The target is a polymerase beta nucleotidyltransferase domain-containing protein from Carboxydocella, possibly just one domain of it. The binder is an 81-residue minibinder.

Target sequence: MSKESIYSLEDIKNKLEPIFRKFGLKRAAVFGSYARKEASMSSDVDLLVLLDDTFELEKYLKFEAAVKRALKKNVDILEYRCINPVMRDDILKEAIEIYGNKRQENTPGNS

Starting binder: MIKIKGLSEEKGEAIIKGLASRLGEYISEDILIAILEEATTLNDRLLAIQEATAEKGAYYDSREIFRIIREALEELRERQQ

Predicted starting complex, target first:
Amino acid sequence: MSKESIYSLEDIKNKLEPIFRKFGLKRAAVFGSYARKEASMSSDVDLLVLLDDTFELEKYLKFEAAVKRALKKNVDILEYRCINPVMRDDILKEAIEIYGNKRQENTPGNS
Amino acid sequence: MIKIKGLSEEKGEAIIKGLASRLGEYISEDILIAILEEATTLNDRLLAIQEATAEKGAYYDSREIFRIIREALEELRERQQ
């Protein structure tokens, strides 16, 4: 019996992590209703992502399609560097990171 | 002839028309073309569009811009069936 209607954050993380790795994302977080635990069956998933400079539009569209296919839901993807400044603090406050390098990288080494 | 780096001419034209249709009160088609032709990265394009519309009091983040682009490309695909 399937109860699939509203993903947990762990479900989202597990489904998307291989895709984030394949496309070379730096960081990703969930915000919006899923982060606030207020999602309904009709809620889109709100993703906050850090894209590197290798992304051009075709690569982005392939990434978006892969995410949509994995979740079987529409997603709204917000790029960390292109957030409406009026809402930036609120979005960042509620965002829950689901992908990124070592959470607590200590120092940037030297070279 | 519109030549946008990383896009076919058909997709570039559809995207420009889609953006102009939805954002036209805030950014002209000519400015959209210039942004898409001159910018080299996806982020630079998104930020330039956001800044241009913000000068007219409209704030579009990447979610809304991506949605417009996706819808424009879906419409193009449907016309080719």

The site spans the target's helix around L57, Y60 and E64, the strand from D76 to E79, and the loop containing R81 and C82. All structures here are modelled, and the effects on binding are predicted from those models, not measured.

## Round 1: N43Q and R67I

Binder N43 rests against target E79 and R81, while R67 forms a salt bridge with target D76. With both replaced, predicted binding is essentially unchanged, so the starting design remains the running best. Q43 touches only R81, and I67 has no lasting contact. The bridge from position 67 therefore looks dispensable.

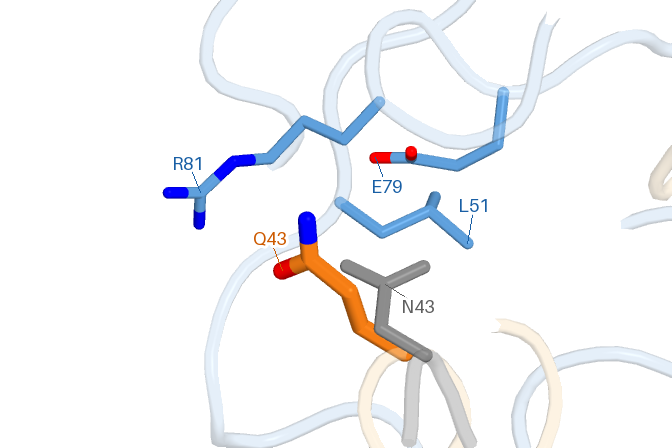
N43Q beside target L51, E79 and R81, with the old side chain gray, the new one orange and target residues blue. Here and below, any dashes link polar atoms that lie close in one sampled model; the description keeps to bonds found in a majority of the models.

## Round 2: L46A and S62D

Binder L46 and S62 both touch target C82, and S62 also hydrogen-bonds to the target's E79 backbone. The predicted effect is strongly negative, and both edits are dropped. No reliable bound arrangement emerges. Alanine may leave a gap beside C82, or aspartate may fit poorly near acidic E79, but the pair cannot be separated here.

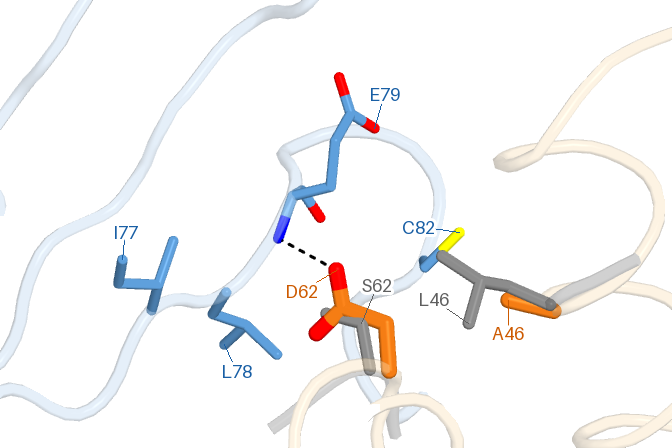
S62D and L46A near target I77, L78, E79 and C82.

## Round 3: L47V and F66Y

Binder L47 lies against target C82, and F66 against target Y60. The variant is predicted to bind about as well as the running best and is not adopted. V47 only grazes R81 and C82, while Y66 keeps the Y60 contact. The smaller side chain and the added hydroxyl both seem tolerable.

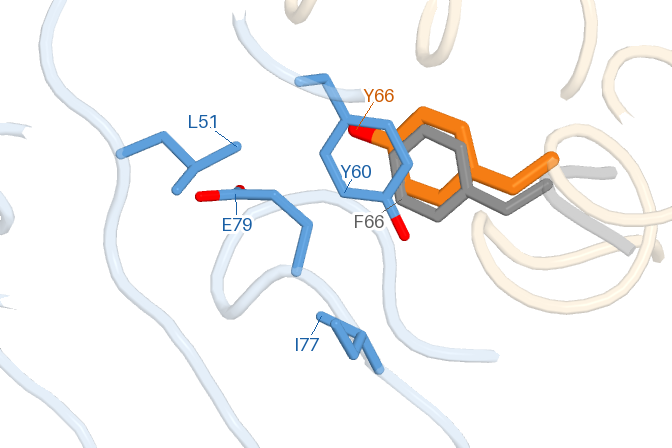
F66Y with target L51, Y60, I77 and E79.

## Round 4: T41I and R70L

Binder T41, in a loop, touches target D53, and R70 on helix 4 makes a salt bridge with target E64. These edits are expected to hurt badly and are discarded. The model cannot place the binder with confidence. Both put hydrocarbon where a polar group met an acidic residue, so either could be responsible.

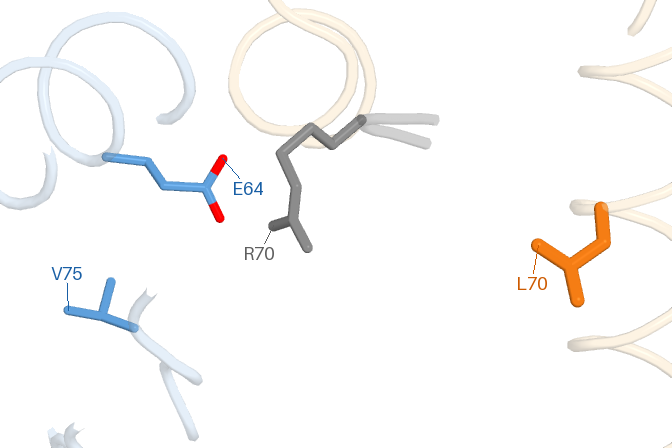
R70L near target E64 and V75, with the variant overlaid on the earlier design's pose.

## Round 5: T40E, N43T and L47Q

Binder T40 has no regular target contact, N43 meets target E79 and R81, and L47 meets target C82. Predicted binding is stronger, and all three edits enter the running best.

T43 now hydrogen-bonds to R81, and Q47 lies along that arginine and hydrogen-bonds to its backbone. E40 stays off the interface. Better polar pairing with R81 is a plausible reason, though no single edit can claim the gain.

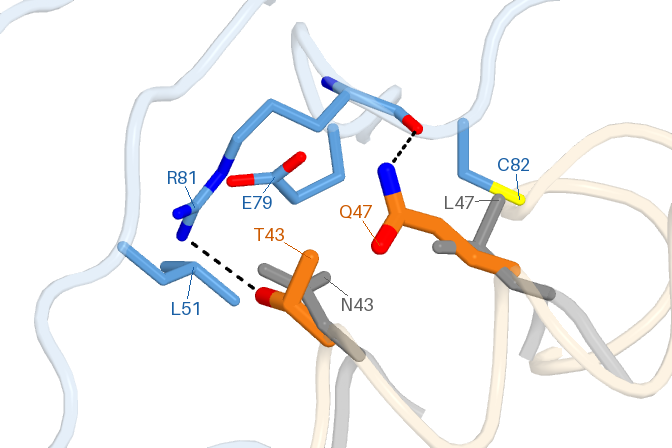
N43T and L47Q beside target L51, E79, R81 and C82.

## Round 6: K5E, R63L and F66K

Binder K5 touches target E56, R63 lies across target D76 and L78, and F66 leans on target Y60. The predicted effect is negative, so the running best stands.

E5 loses its contact and L63 keeps only D76. K66 gains hydrogen bonds to Y60 and the I77 backbone, plus a salt bridge with E79. Elsewhere, binder D44 and Q47 gain bonds to target R81, but T43 loses its own, and L42 lets go of target F55 and L57. The new polar bonds apparently cannot repay the lost packing and the removal of two positive charges facing acidic residues.

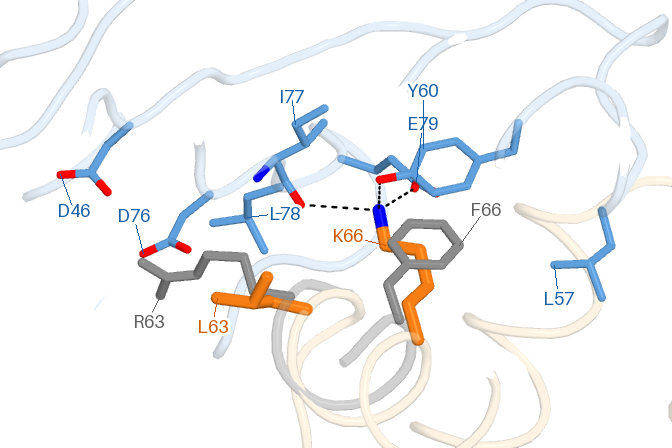
R63L and F66K among target L57, Y60, D76, I77, L78 and E79.

## Round 7: T43V and F66M

Binder T43 hydrogen-bonds to target R81, and F66 contacts target Y60. This pair is expected to help, and both edits are carried forward.

V43 gives up the hydrogen bond but nestles against target L51, E79 and R81. M66 reaches both L57 and Y60, although binder L42 loses touch with target F55 and L57. Valine swaps threonine's hydroxyl for a methyl, and methionine bends where a ring cannot, so better nonpolar fit is the likely explanation.

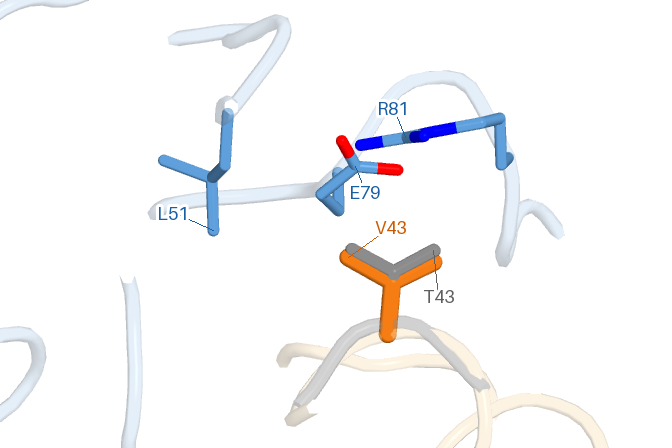
T43V against target L51, E79 and R81.

## Round 8: G18L and Q47E

Binder G18, in helix 1, has no persistent target contact, while Q47 touches target R81 and hydrogen-bonds to its backbone. The variant is predicted to bind better and becomes the running best.

E47 stays against R81 without the hydrogen bond, and L18 remains off the interface. The contacts alone don't explain the gain. Glutamate may complement the arginine's charge, although no salt bridge appears, and leucine may steady the helix better than glycine.

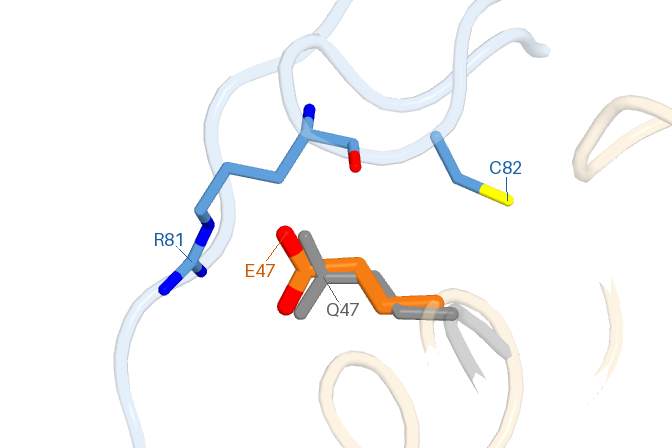
Q47E next to target R81 and C82.

## Round 9: E38R and T41G

Binder E38 makes no consistent target contact, and T41 sits against target D53. Predicted binding is much weaker, and neither edit is kept. The model finds no convincing docked position. Glycine may loosen the loop leading into helix 3, or the charge reversal may disturb the binder. T41 was also replaced in round 4, which makes it a suspect in both setbacks.

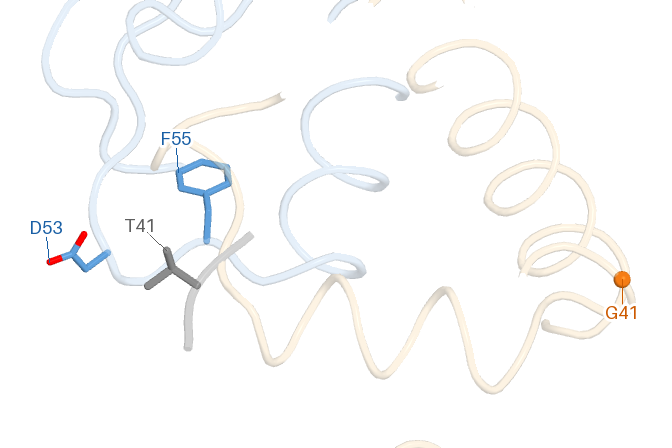
T41G near target D53 and F55, with the variant superimposed on the earlier design's pose.

## Round 10: E47L, S62D and M66F

Binder E47 touches target R81, and M66 touches target L57 and Y60. S62 is hydrogen-bonded to the target backbone at E79 and C82. Together the edits are expected to hurt, and the running best is retained.

L47 shifts to C82, F66 keeps both partners, and D62 keeps the E79 bond but not the C82 one. Binder Q50 trades its backbone bond from target I83 to C82, and D61 leaves target I83 and N84, suggesting a less favorable fit along that loop. The complex does form with D62, which casts suspicion on L46A in round 2, though the background differs.

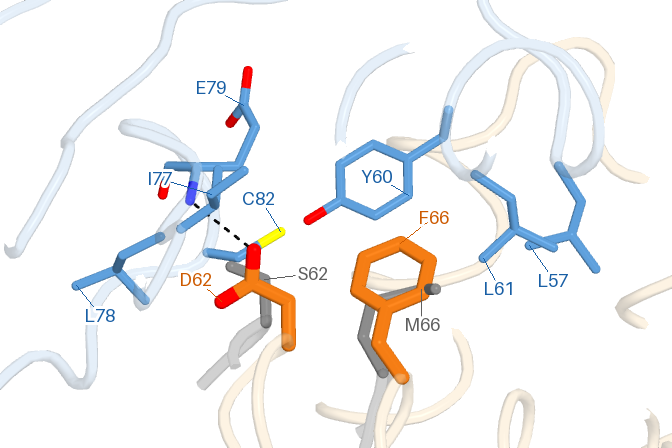
S62D and M66F with target L57, Y60, L78, E79 and C82.

## Round 11: I15S, L46I and L73V

Binder I15 just brushes target L57, L73 sits against it, and L46 contacts target C82. The predicted effect is large and negative, so the edits are set aside.

I46 still touches C82, but S15 loses L57 and V73 hardly reaches it. Binder M66 also loses L57, and the salt bridge from binder K11 to target E58 disappears. Shrinking two nonpolar side chains probably undermines the patch around L57, and perhaps the binder's core.

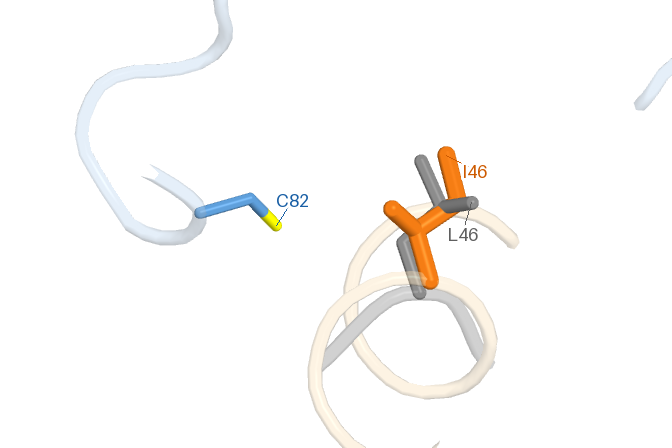
L46I beside target C82.

## Round 12: E47L and Q50D

Binder E47 rests on target R81, while Q50 touches target C82 and hydrogen-bonds to the I83 backbone. This variant is predicted to bind far worse and is dropped. Its placement on the target is uncertain. Aspartate is shorter than glutamine and lacks its side-chain hydrogen-bond donor. Since the complex survives E47L in round 10, Q50D is the likelier cause.

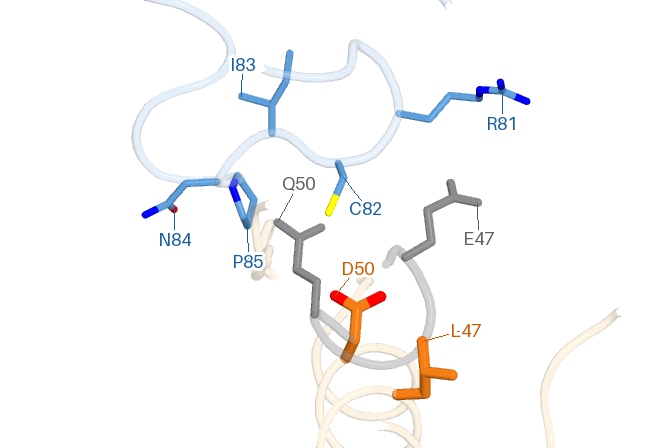
Q50D and E47L near target R81 through P85, with the variant laid over the earlier design's pose.

## Round 13: E47I and S62H

Binder E47 contacts target R81, and S62 tucks against target C82, bonding to the backbone there and at E79. Predicted binding is far weaker, leaving the running best in place.

I47 only skims R81 and C82. H62 touches L78 and keeps the E79 bond but loses the C82 one, while binder Q50 loses target C82 and I83. The bulky histidine may be prying this region apart, with isoleucine possibly adding to the cost.

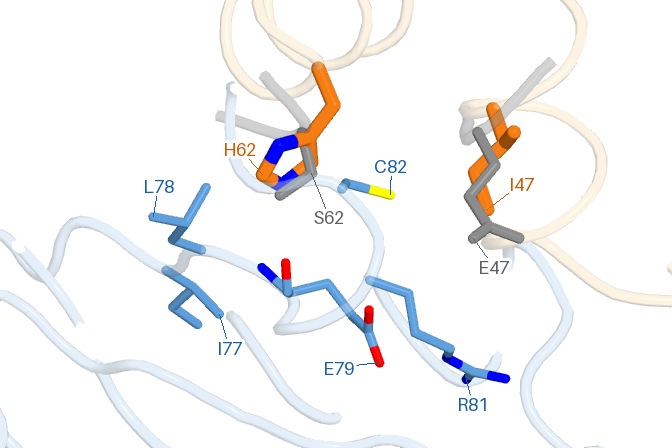
S62H and E47I with target I77, L78, E79, R81 and C82.

## Round 14: K11A and R63Q

Binder K11 forms a salt bridge with target E58, and R63 stretches along target D76, I77 and L78. The predicted effect is negative, and neither edit stays. A11 makes no lasting contact, while Q63 hydrogen-bonds to D76 but loses the rest of the strand. Long, positive side chains seem to suit these acidic surroundings better.

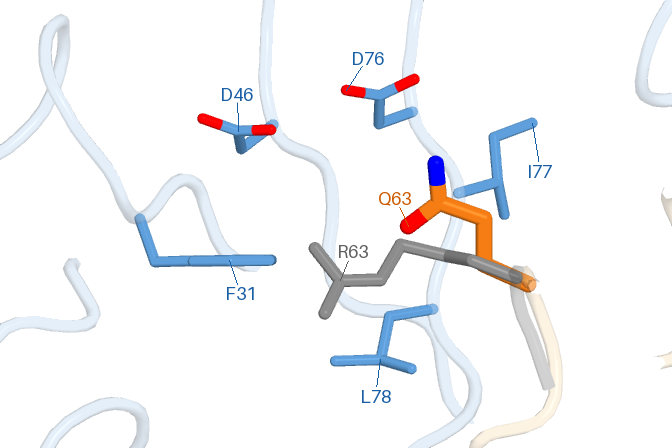
R63Q near target D76, I77 and L78.

## Round 15: K11E and E47L

Binder K11 pairs with target E58, and E47 lies against target R81. The variant is predicted to bind worse, so the running best holds. E11 loses the bridge, L47 moves to C82, and binder S62 no longer nestles against that cysteine. Each edit removes a charge opposite to its target neighbor's, which probably accounts for the decline.

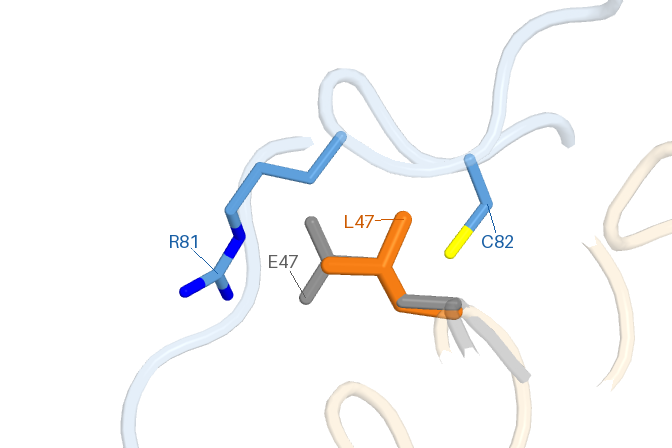
E47L beside target R81 and C82.

## Round 16: E47L and M66F

Binder E47 meets target R81, and M66 spans target L57 and Y60. Restoring the starting residues at both positions is expected to hurt, and the edits are not kept.

L47 again turns to C82, and F66 touches only Y60. Binder L42 loses a backbone bond to target F55, and R70 loses its packing against target E64. Round 10 also declined with these two edits, so S62D need not have caused that loss.

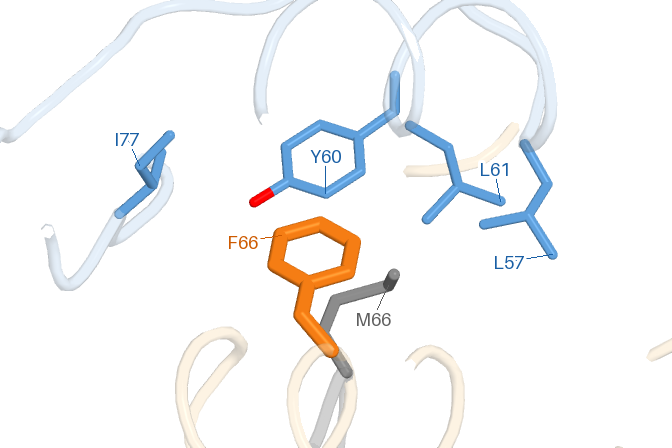
M66F among target L57, Y60, L61 and I77.

## Round 17: Y60F and I65L

The binder's own Y60 and I65 each make only glancing contact with target C82. The predicted effect is roughly neutral, and the running best is unchanged. F60 and L65 remain just as peripheral, and binder L46 loses its C82 contact. Conservative swaps at this edge appear to matter little.

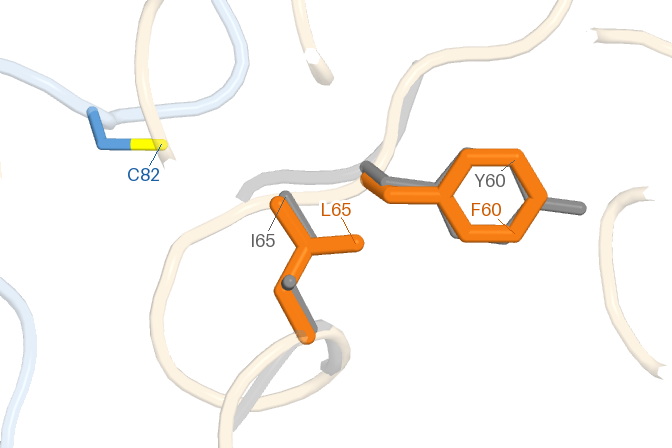
Binder edits Y60F and I65L near target C82.

## What the predictions favor

The overall best is the round 8 design, carrying G18L, T40E, N43V, L47E and F66M. It is predicted to bind far better than the start, with a confidently modelled interface.

Final binder: MIKIKGLSEEKGEAIIKLLASRLGEYISEDILIAILEEAETLVDRLEAIQEATAEKGAYYDSREIMRIIREALEELRERQQ

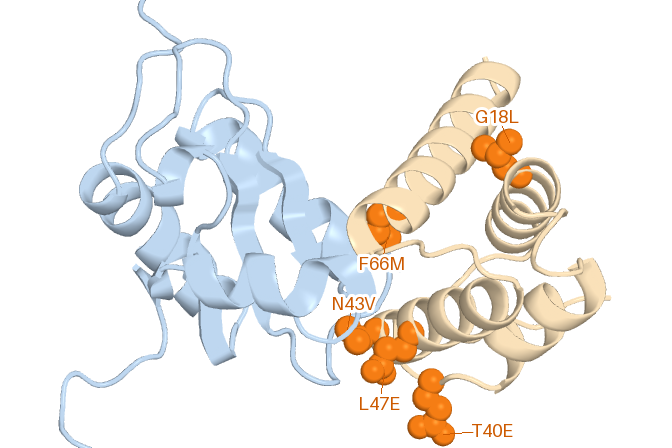
The whole final complex, with the target pale blue, the binder pale orange and the side chains that differ from the start as orange spheres.

Edits always came in groups, so these preferences are inferences. Around target L57 and Y60, the predictions favor broad nonpolar cover from binder L7, L42, I69 and L73, with flexible methionine at 66.

Along the target's strand and following loop, they favor valine at binder position 43, glutamate at 47 beside target R81, and leucine at 46 beside target C82. A small serine at 62 and glutamine at 50 suit the target's backbone hydrogen-bonding groups.

Toward the acidic residues, they favor keeping binder K11 by target E58, R63 by D76, R70 by E64 and polar T41 by D53. Binder positions 60, 65 and 67 look more forgiving.

The changes to avoid are shrinking the nonpolar residues around target L57, and putting bulk at binder position 62, aspartate at 50, or leucine or isoleucine in place of E47. Extra hydrogen bonds are not expected to help if packing is lost to make them.